# Mutating a nanobody against a DUF3303 domain-containing protein

The site on this DUF3303 domain-containing protein posed a problem of mixed chemistry. Its helices and an adjoining loop presented hydrophobic side chains alongside charged residues and exposed backbone. A binder had to cover the greasy surface while leaving polar groups with either water or a new partner.

Target sequence: MRTLVTFSLGTEASNRALRDGSLPKLMEAFMRDYKPEAAYFFTSDSGERGGLFVVDLADPSVAVQVAEFFWLMAVDAHVTLRPAINLDDLRMGLERVLQ

Starting nanobody: QVQLVESGGGLVQAGGSLRLSCAVSGRTDSIHAVGWFRQAPGKEREFVATISWSSGFALYADSVKGRFTISRDTAKNMVFLQMNSLKIEDTALYYCAVRLDSSKWFALSEAAYAYWGQGTQVTVSS

Modelled complex:
């Protein structure tokens, strides 16, 4: 299932992670393990370093692993996971609703 | 306020297995993760594996993935490192270390770990 993984990293911890190289290593590890179809980086709603990965999760239990990865890596990380539908999925869903 | 004691090191032939133990004592209510690091002679200490105290989710260095397994027993305050398919390159002094909930460092950084054991020697012979 296509899933939006949005994250936010604490400012103090991510400053240190940039200096010691662990922030690029975290991003590289995620890209390798989950092979997201898209990645975007931006300031989160709280004004912290953040971003978004679009991943295809094999089943719902993999979502737990994604969340635990962020929480283990960075103590004060915030992460949200949300199923995402494309235009075809939306069409199919609306066909069922209209019937 | 946290004490760590490693055990289970020793001499083992290449291809063999060894299980390290880490006994954690003192104040354990703020432990976020327990990790293993190792230091080979003449090299810097390097990350091996870490495990979430609450969930048991684990991260591994690429060099040990698939060969080593970290586990924990929160009832006994123990952490274990099962090392299989050992190579000569795995020869090192192995340390366990505690990362607190208050840490402002990422899990792979030594600086994330506030308390350290004295280490246990693992020697892999050909």
């Amino acid at each position: 299932m296509r899933t939006l993984v949005t994250f936010s990293l604490g400012t103090e911890a991510s400053n240190r992670a940039l200096r010691d190289g662990s922030l690029p290593k975290l991003m590289e590890a995620f890209m390798r393990d989950y092979k997201p179809e898209a990645a975007y980086f931006f300031t989160s709603d709280s004004g912290e370093r953040g971003g978004l990965f679009v991943v295809d999760l094999a089943d719902p239990s993999v979502a737990v692993q994604v969340a635990e990865f962020f929480w283990l890596m960075a103590v004060d990380a915030h992460v949200t996971l949300r199923p995402a539908i494309n235009l075809d999925d939306l069409r199919m869903g609306l066909e069922r609703v209209l019937q | 306020q946290v004490q760590l004691v490693e055990s289970g090191g020793g001499l083992v032939q290449a291809g063999g297995s060894l299980r390290l133990s880490c006994a954690v004592s003192g104040r354990t209510d703020s432990i976020h993760a327990v990790g293993w690091f190792r230091q080979a002679p003449g090299k810097e200490r390097e990350f091996v594996a870490t495990i979430s105290w609450s969930s048991g989710f684990a991260l591994y260095a690429d060099s040990v993935k698939g060969r080593f397994t970290i586990s924990r027993d929160t009832a006994k305050n123990m952490v274990f490192l099962q090392m299989n398919s050992l190579k000569i390159e795995d020869t090192a002094l192995y340390y366990c270390a505690v990362r607190l909930d208050s840490s402002k460092w990422f899990a792979l950084s030594e600086a994330a770990y506030a308390y350290w054991g004295q280490g246990t020697q693992v020697t892999v012979s050909s």

All structures and binding effects here were computed, not measured, and remain predictions however reasonable they look. Each candidate carried one mutation in the nanobody and was compared with the parent, the best design at that point. Numbering runs sequentially along each chain rather than by an antibody scheme, and CDR1, CDR2 and CDR3 are the nanobody's binding loops.

## Lysine 104 to leucine

Changing lysine 104 to leucine in CDR3 was predicted to be very damaging. The lysine had rested against target Glu12, with its backbone hydrogen-bonded to target Arg16. The candidate could not be placed reliably, perhaps because a branched hydrocarbon suited these charged neighbours poorly.

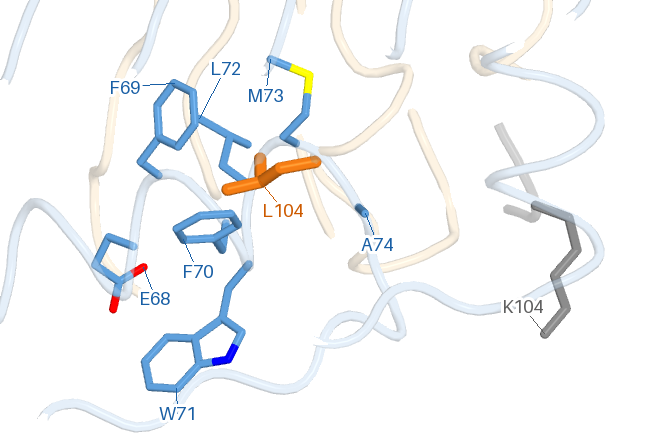
Lysine 104 (gray) to leucine (orange), overlaid on the parent's pose, with target Glu68 through Ala74 in blue. The close-ups each come from a single predicted structure, whose polar contacts are dashed; the text counts only contacts that most of the models share.

## Serine 52 to tyrosine

With serine 52 mutated to tyrosine in CDR2, the nanobody was far less likely to bind, by the model. The serine had only grazed target Glu68 and Leu72. No trustworthy complex emerged, suggesting that light contact did not mean room for a ring.

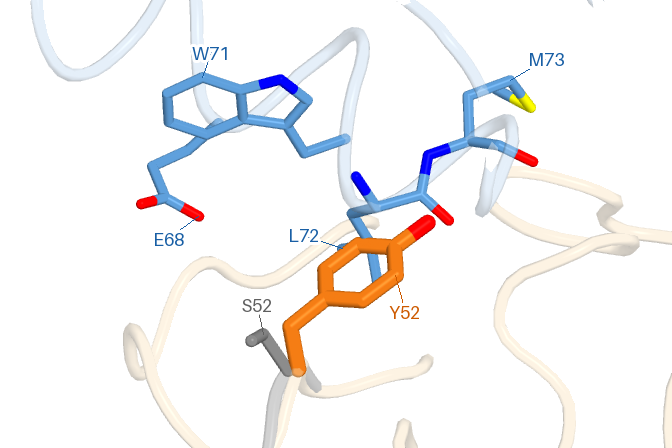
Serine 52 to tyrosine, overlaid on the parent's pose, near target Glu68, Trp71 and Leu72.

## Leucine 59 to threonine

Predicted affinity was much lower after mutating leucine 59 to threonine. This CDR2 leucine had covered target Phe69 and Leu72. The candidate's position was uncertain, but a shorter, more polar side chain probably covered that hydrophobic patch poorly.

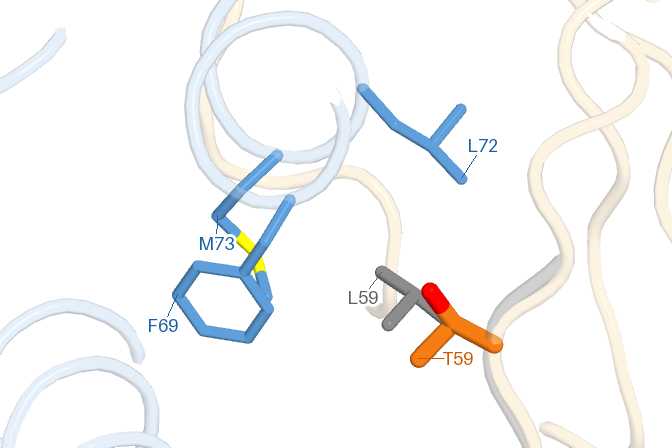
Leucine 59 to threonine, overlaid on the parent's pose, near target Phe69, Leu72 and Met73.

## Phenylalanine 106 to tyrosine

Mutating phenylalanine 106 to tyrosine in CDR3 was predicted to be advantageous, and this candidate became the parent. The ring stayed against target Ala13, Ser14, Ala17, Leu26 and Ala74, left Leu9, Ser22, Leu23 and Met73, and reached Val75. Binder Leu108 also met target Lys25. Tyrosine may have suited this partly polar pocket by keeping the ring and adding a hydroxyl, though no new hydrogen bond appeared.

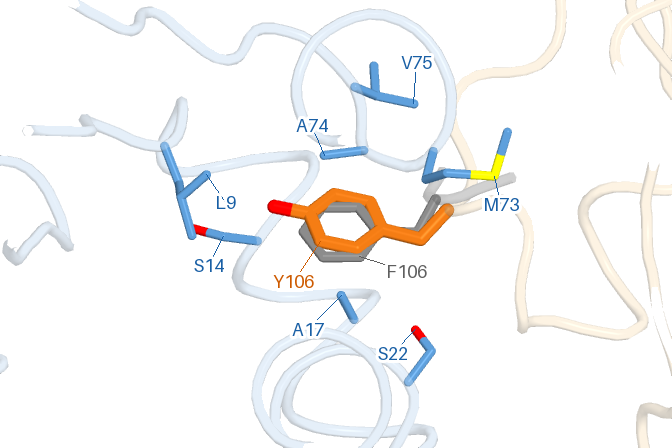
Phenylalanine 106 to tyrosine, among target Leu9, Ser14, Ala17, Met73 and Val75.

## Arginine 99 to phenylalanine

Predicted affinity was higher with arginine 99 changed to phenylalanine in CDR3. A hydrogen bond to the backbone of target Leu72 gave way to hydrophobic contact with Val75, plausibly a better match than a charge beside this nonpolar stretch.

Binder His32 regained its starting contacts with target Val75 and the Trp71 backbone, and binder Thr50 shifted from target Met73 to Leu72. Binder Phe57 left target Met73, and the backbone of binder Tyr60 lost a hydrogen bond to target Arg32. The candidate, carrying Phe99 and Tyr106, became the parent.

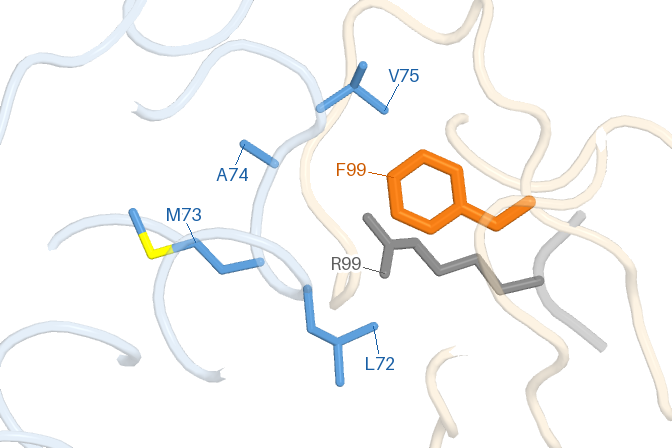
Arginine 99 to phenylalanine, beside target Leu72 through Val75.

## Leucine 59 to phenylalanine

Changing leucine 59 to phenylalanine was predicted to be harmful. The ring retained target Phe69 but traded Leu72 for Ala29 and Met73. Among other shifts, binder Leu108 moved from target Ser22 and Leu26 to Met73. Together with the threonine result, this suggested that shape mattered as well as hydrophobicity.

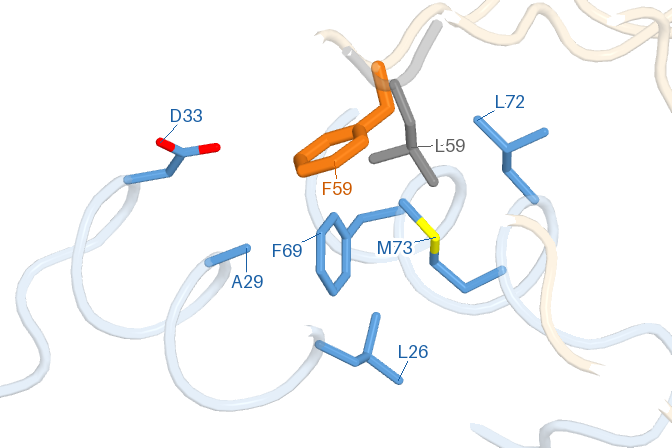
Leucine 59 to phenylalanine, with target Ala29, Phe69, Leu72 and Met73.

## Serine 55 to phenylalanine

The mutation of serine 55 to phenylalanine in CDR2 made binding less likely, by the model. Both residues touched target Glu68, but only serine hydrogen-bonded to it. A nonpolar ring was presumably a poorer neighbour for the carboxylate.

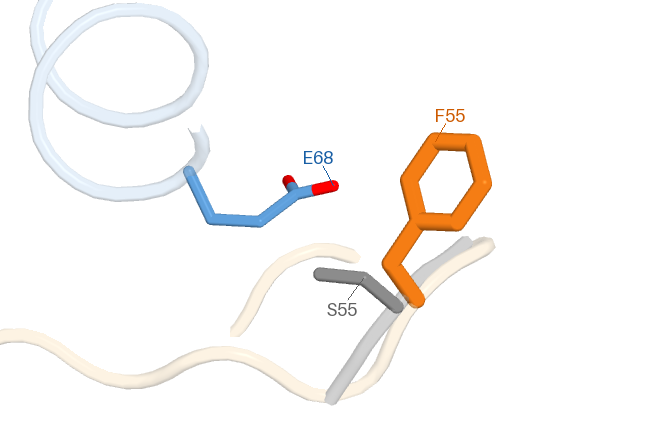
Serine 55 to phenylalanine, beside target Glu68.

## Lysine 104 to serine

Shortening lysine 104 to serine gave much lower predicted affinity. Contact with target Glu12 became marginal, and the backbone hydrogen bond to target Arg16 disappeared. Binder Tyr106 and Leu108 lost target Leu23 and Ser22, respectively. Lysine's length and charge, which leucine also lacked, may have helped position the loop.

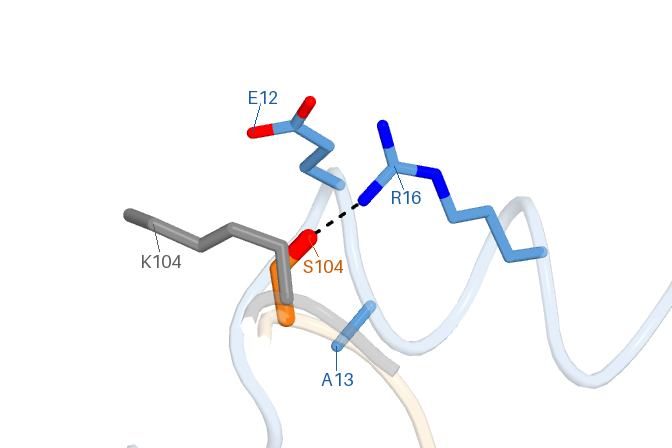
Lysine 104 to serine, with target Glu12, Ala13 and Arg16.

## Alanine 107 to leucine

Enlarging alanine 107 to leucine in CDR3 was predicted to be severely harmful. The alanine had nestled against target Met73, their backbones joined by a hydrogen bond. Leucine yielded no dependable arrangement, probably because such a close approach left little space.

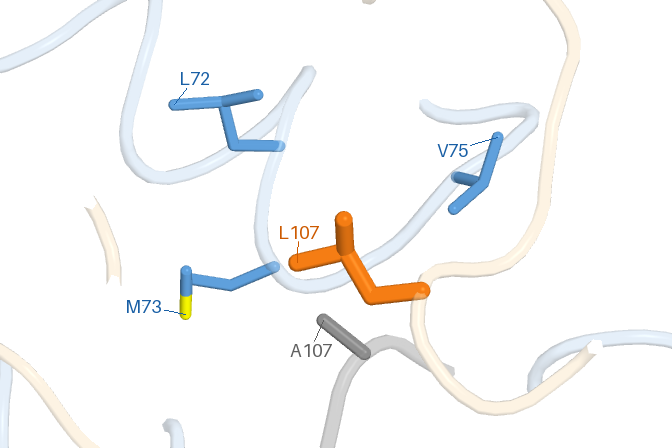
Alanine 107 to leucine, near target Leu72, Met73 and Val75.

## Leucine 108 to glutamine

By the model, changing leucine 108 to glutamine made binding far less likely. This CDR3 leucine had lain across target Ser22, Lys25 and Leu26. The candidate had no clear placement, and its polar amide was probably a poor substitute against the hydrocarbon parts of those residues.

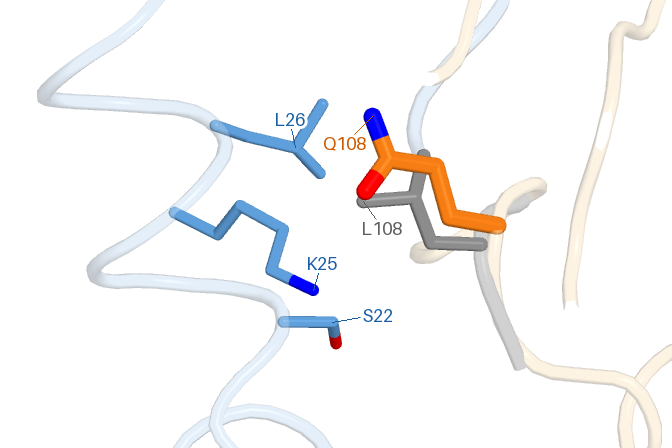
Leucine 108 to glutamine, overlaid on the parent's pose, near target Ser22, Lys25 and Leu26.

## Alanine 33 to serine

In CDR1, alanine 33 to serine was predicted to be highly damaging. Alanine had merely brushed target Leu72, yet serine left the complex unresolved. The contacts did not explain so large an effect.

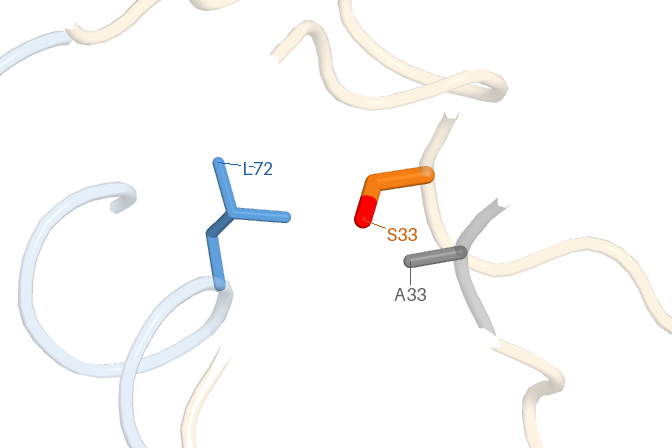
Alanine 33 to serine, near target Leu72.

## Alanine 107 to threonine

Predicted affinity was far lower with alanine 107 changed to threonine. Where alanine had fitted against target Met73, threonine gave no convincing structure. As with leucine, added bulk may have obstructed the hydrogen bond between the backbones.

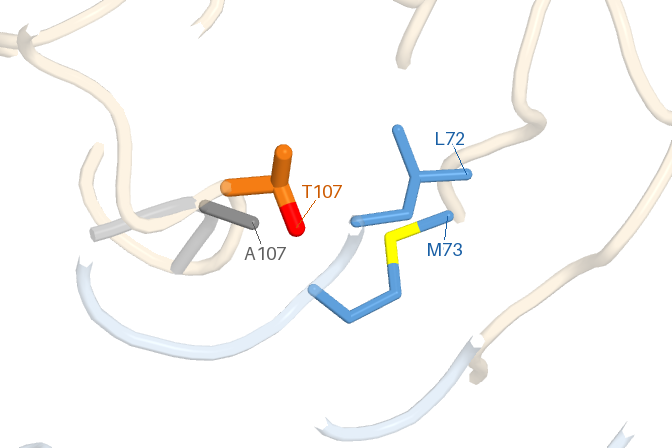
Alanine 107 to threonine, near target Leu72 and Met73.

## Phenylalanine 57 to glutamine

Mutating phenylalanine 57 to glutamine in CDR2 was predicted to be very harmful. The ring had spanned target Gln65, Glu68, Phe69 and Leu72, and without it the binding mode was uncertain. A flexible amide probably could not replace that broad nonpolar face.

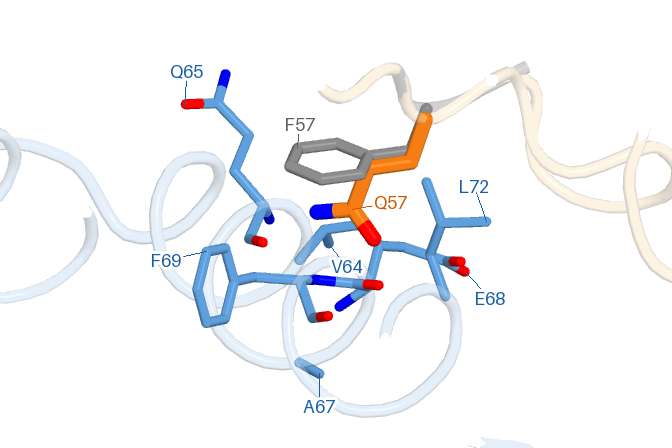
Phenylalanine 57 to glutamine, overlaid on the parent's pose, near target Gln65, Glu68, Phe69 and Leu72.

## Serine 52 to tryptophan

The candidate with serine 52 changed to tryptophan was much less likely to bind, by the model. Serine had fitted beside target Glu68 and Leu72, whereas tryptophan, like tyrosine, gave no reliable placement. Crowding was again a plausible cause.

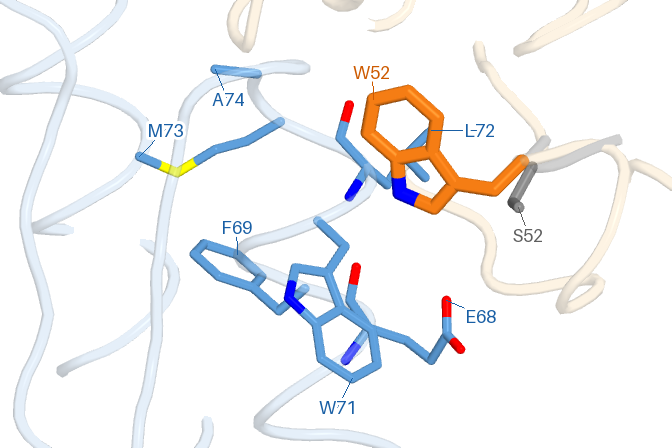
Serine 52 to tryptophan, overlaid on the parent's pose, near target Glu68, Trp71 and Leu72.

## Aspartate 101 to lysine

Switching aspartate 101 to lysine in CDR3 was predicted to be strongly damaging. Both residues only skimmed target Val75, but binder Leu108 lost target Ser22 and Lys25. The longer, oppositely charged side chain may have acted indirectly by reshaping the loop.

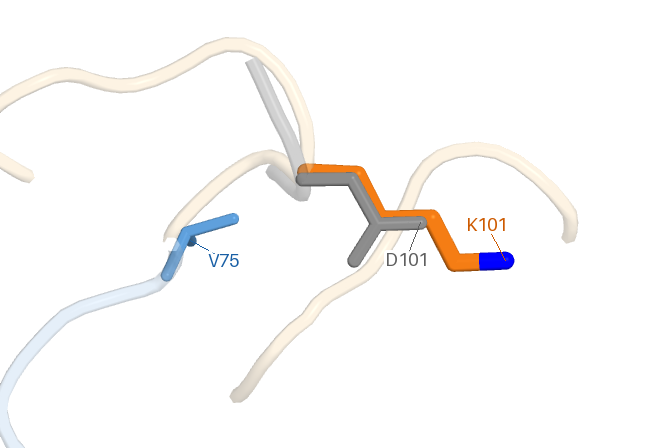
Aspartate 101 to lysine, near target Val75.

## Aspartate 101 to glutamate

Lengthening aspartate 101 to glutamate lowered predicted affinity. Contact with target Val75 stayed faint. Binder Tyr106 left target Ala13, Ser14 and Leu23 and hydrogen-bonded to Asp20, while binder His32 gained a bond to the target's Leu72 backbone. Keeping the charge cost less than reversing it, but length apparently mattered too.

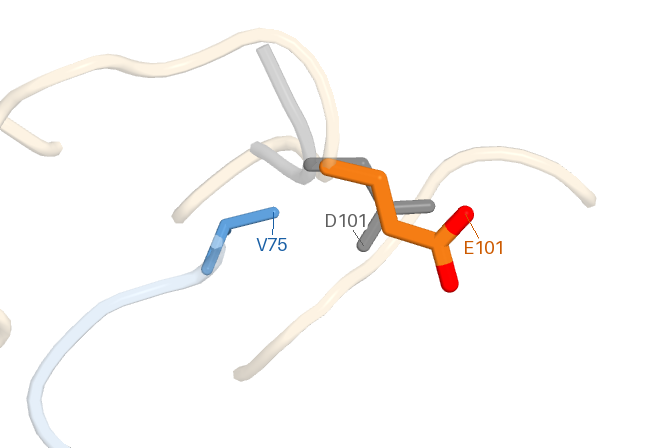
Aspartate 101 to glutamate, near target Val75.

## Serine 52 to alanine

Trimming serine 52 to alanine was predicted to be highly harmful. The light touch on target Leu72 remained, that on Glu68 vanished, and binder Leu108 lost target Ser22 and Lys25. Bulk could not explain this result, so the position seemed to need serine's hydroxyl as well as its small size.

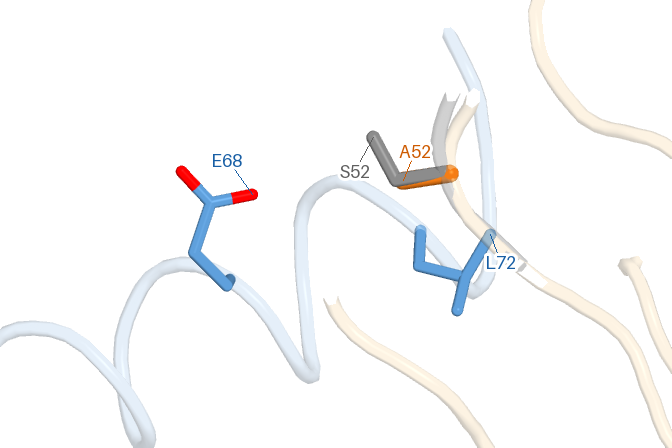
Serine 52 to alanine, near target Glu68 and Leu72.

## Tryptophan 105 to aspartate

Binding was less likely, by the model, after changing tryptophan 105 to aspartate in CDR3. Aspartate kept the contact with target Arg16 and added a salt bridge. Binder His32 and Tyr106 gained contacts, while Leu108 lost target Ser22. The ion pair may not have made up for losing a broad ring against the arginine.

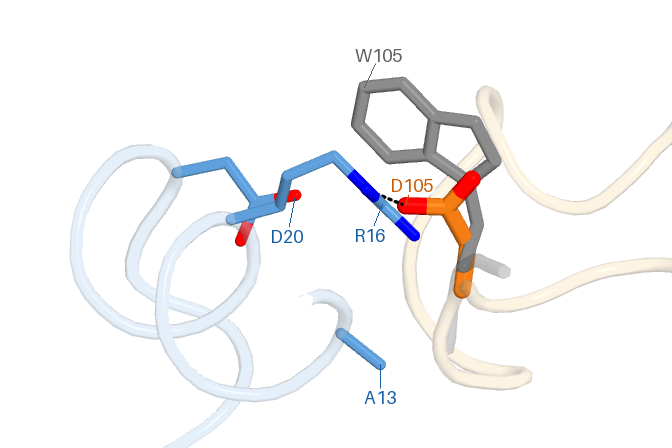
Tryptophan 105 to aspartate, with target Ala13, Arg16 and Asp20.

## Serine 55 to arginine

Predicted affinity was lower for serine 55 to arginine. Contact with target Glu68 persisted, and a salt bridge replaced the hydrogen bond. Ordering a long side chain and stripping water from the charges may have cost more than the pairing returned.

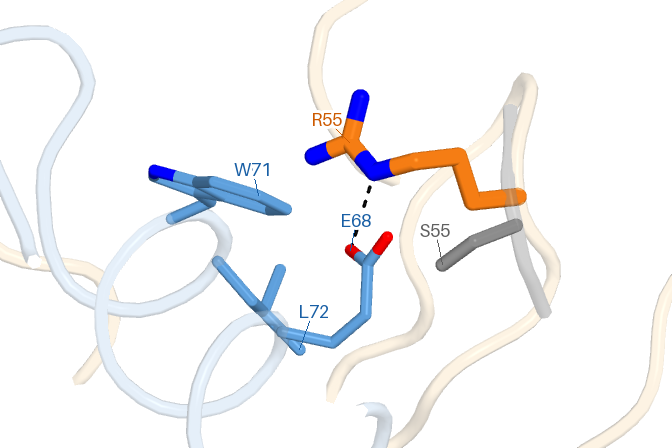
Serine 55 to arginine, with target Glu68, Trp71 and Leu72.

## The resulting nanobody

The best design combined phenylalanine 106 to tyrosine with arginine 99 to phenylalanine. Its predicted affinity was higher than the starting nanobody's, and its interface was modelled with confidence.

Final sequence: QVQLVESGGGLVQAGGSLRLSCAVSGRTDSIHAVGWFRQAPGKEREFVATISWSSGFALYADSVKGRFTISRDTAKNMVFLQMNSLKIEDTALYYCAVFLDSSKWYALSEAAYAYWGQGTQVTVSS

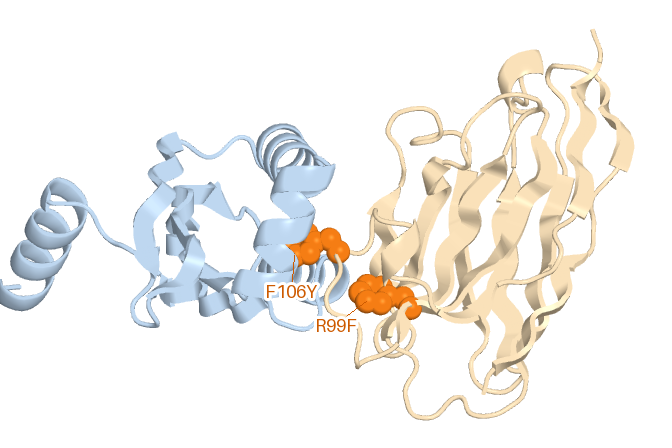
The final complex, with the target pale blue, the nanobody pale orange, and its Phe99 and Tyr106 side chains as orange spheres.

## What this target wants from a binder

The predictions favored closely fitted hydrophobic and aromatic side chains. In CDR2, Phe57 and Leu59 covered target Phe69 and Leu72. In CDR3, Tyr106 sat among target Ala13, Ser14, Ala17, Leu23, Leu26, Met73 and Ala74. Binder Phe99 met target Val75, and binder Leu108 lay along target Ser22, Lys25 and Leu26.

Small residues were preferred at binder Ala33, Ser52 and Ala107, the last pairing with the backbone of target Met73. Against the target's charges, the model favored serine at 55 for Glu68, lysine at 104 for Glu12, and tryptophan at 105 for Arg16. Binder His32 bonded to the target's Trp71 backbone, and framework Asp62 and Lys65 formed salt bridges with target Arg32 and Asp33, though these positions went untested.

The predictions argued against adding bulk at 52 or 107, putting polar side chains at 57, 59 or 108, and trading an existing fit for a salt bridge at 55 or 105. They also favored leaving Ala33, Ser52 and Asp101 alone, even though these binder residues made almost no contact with the target.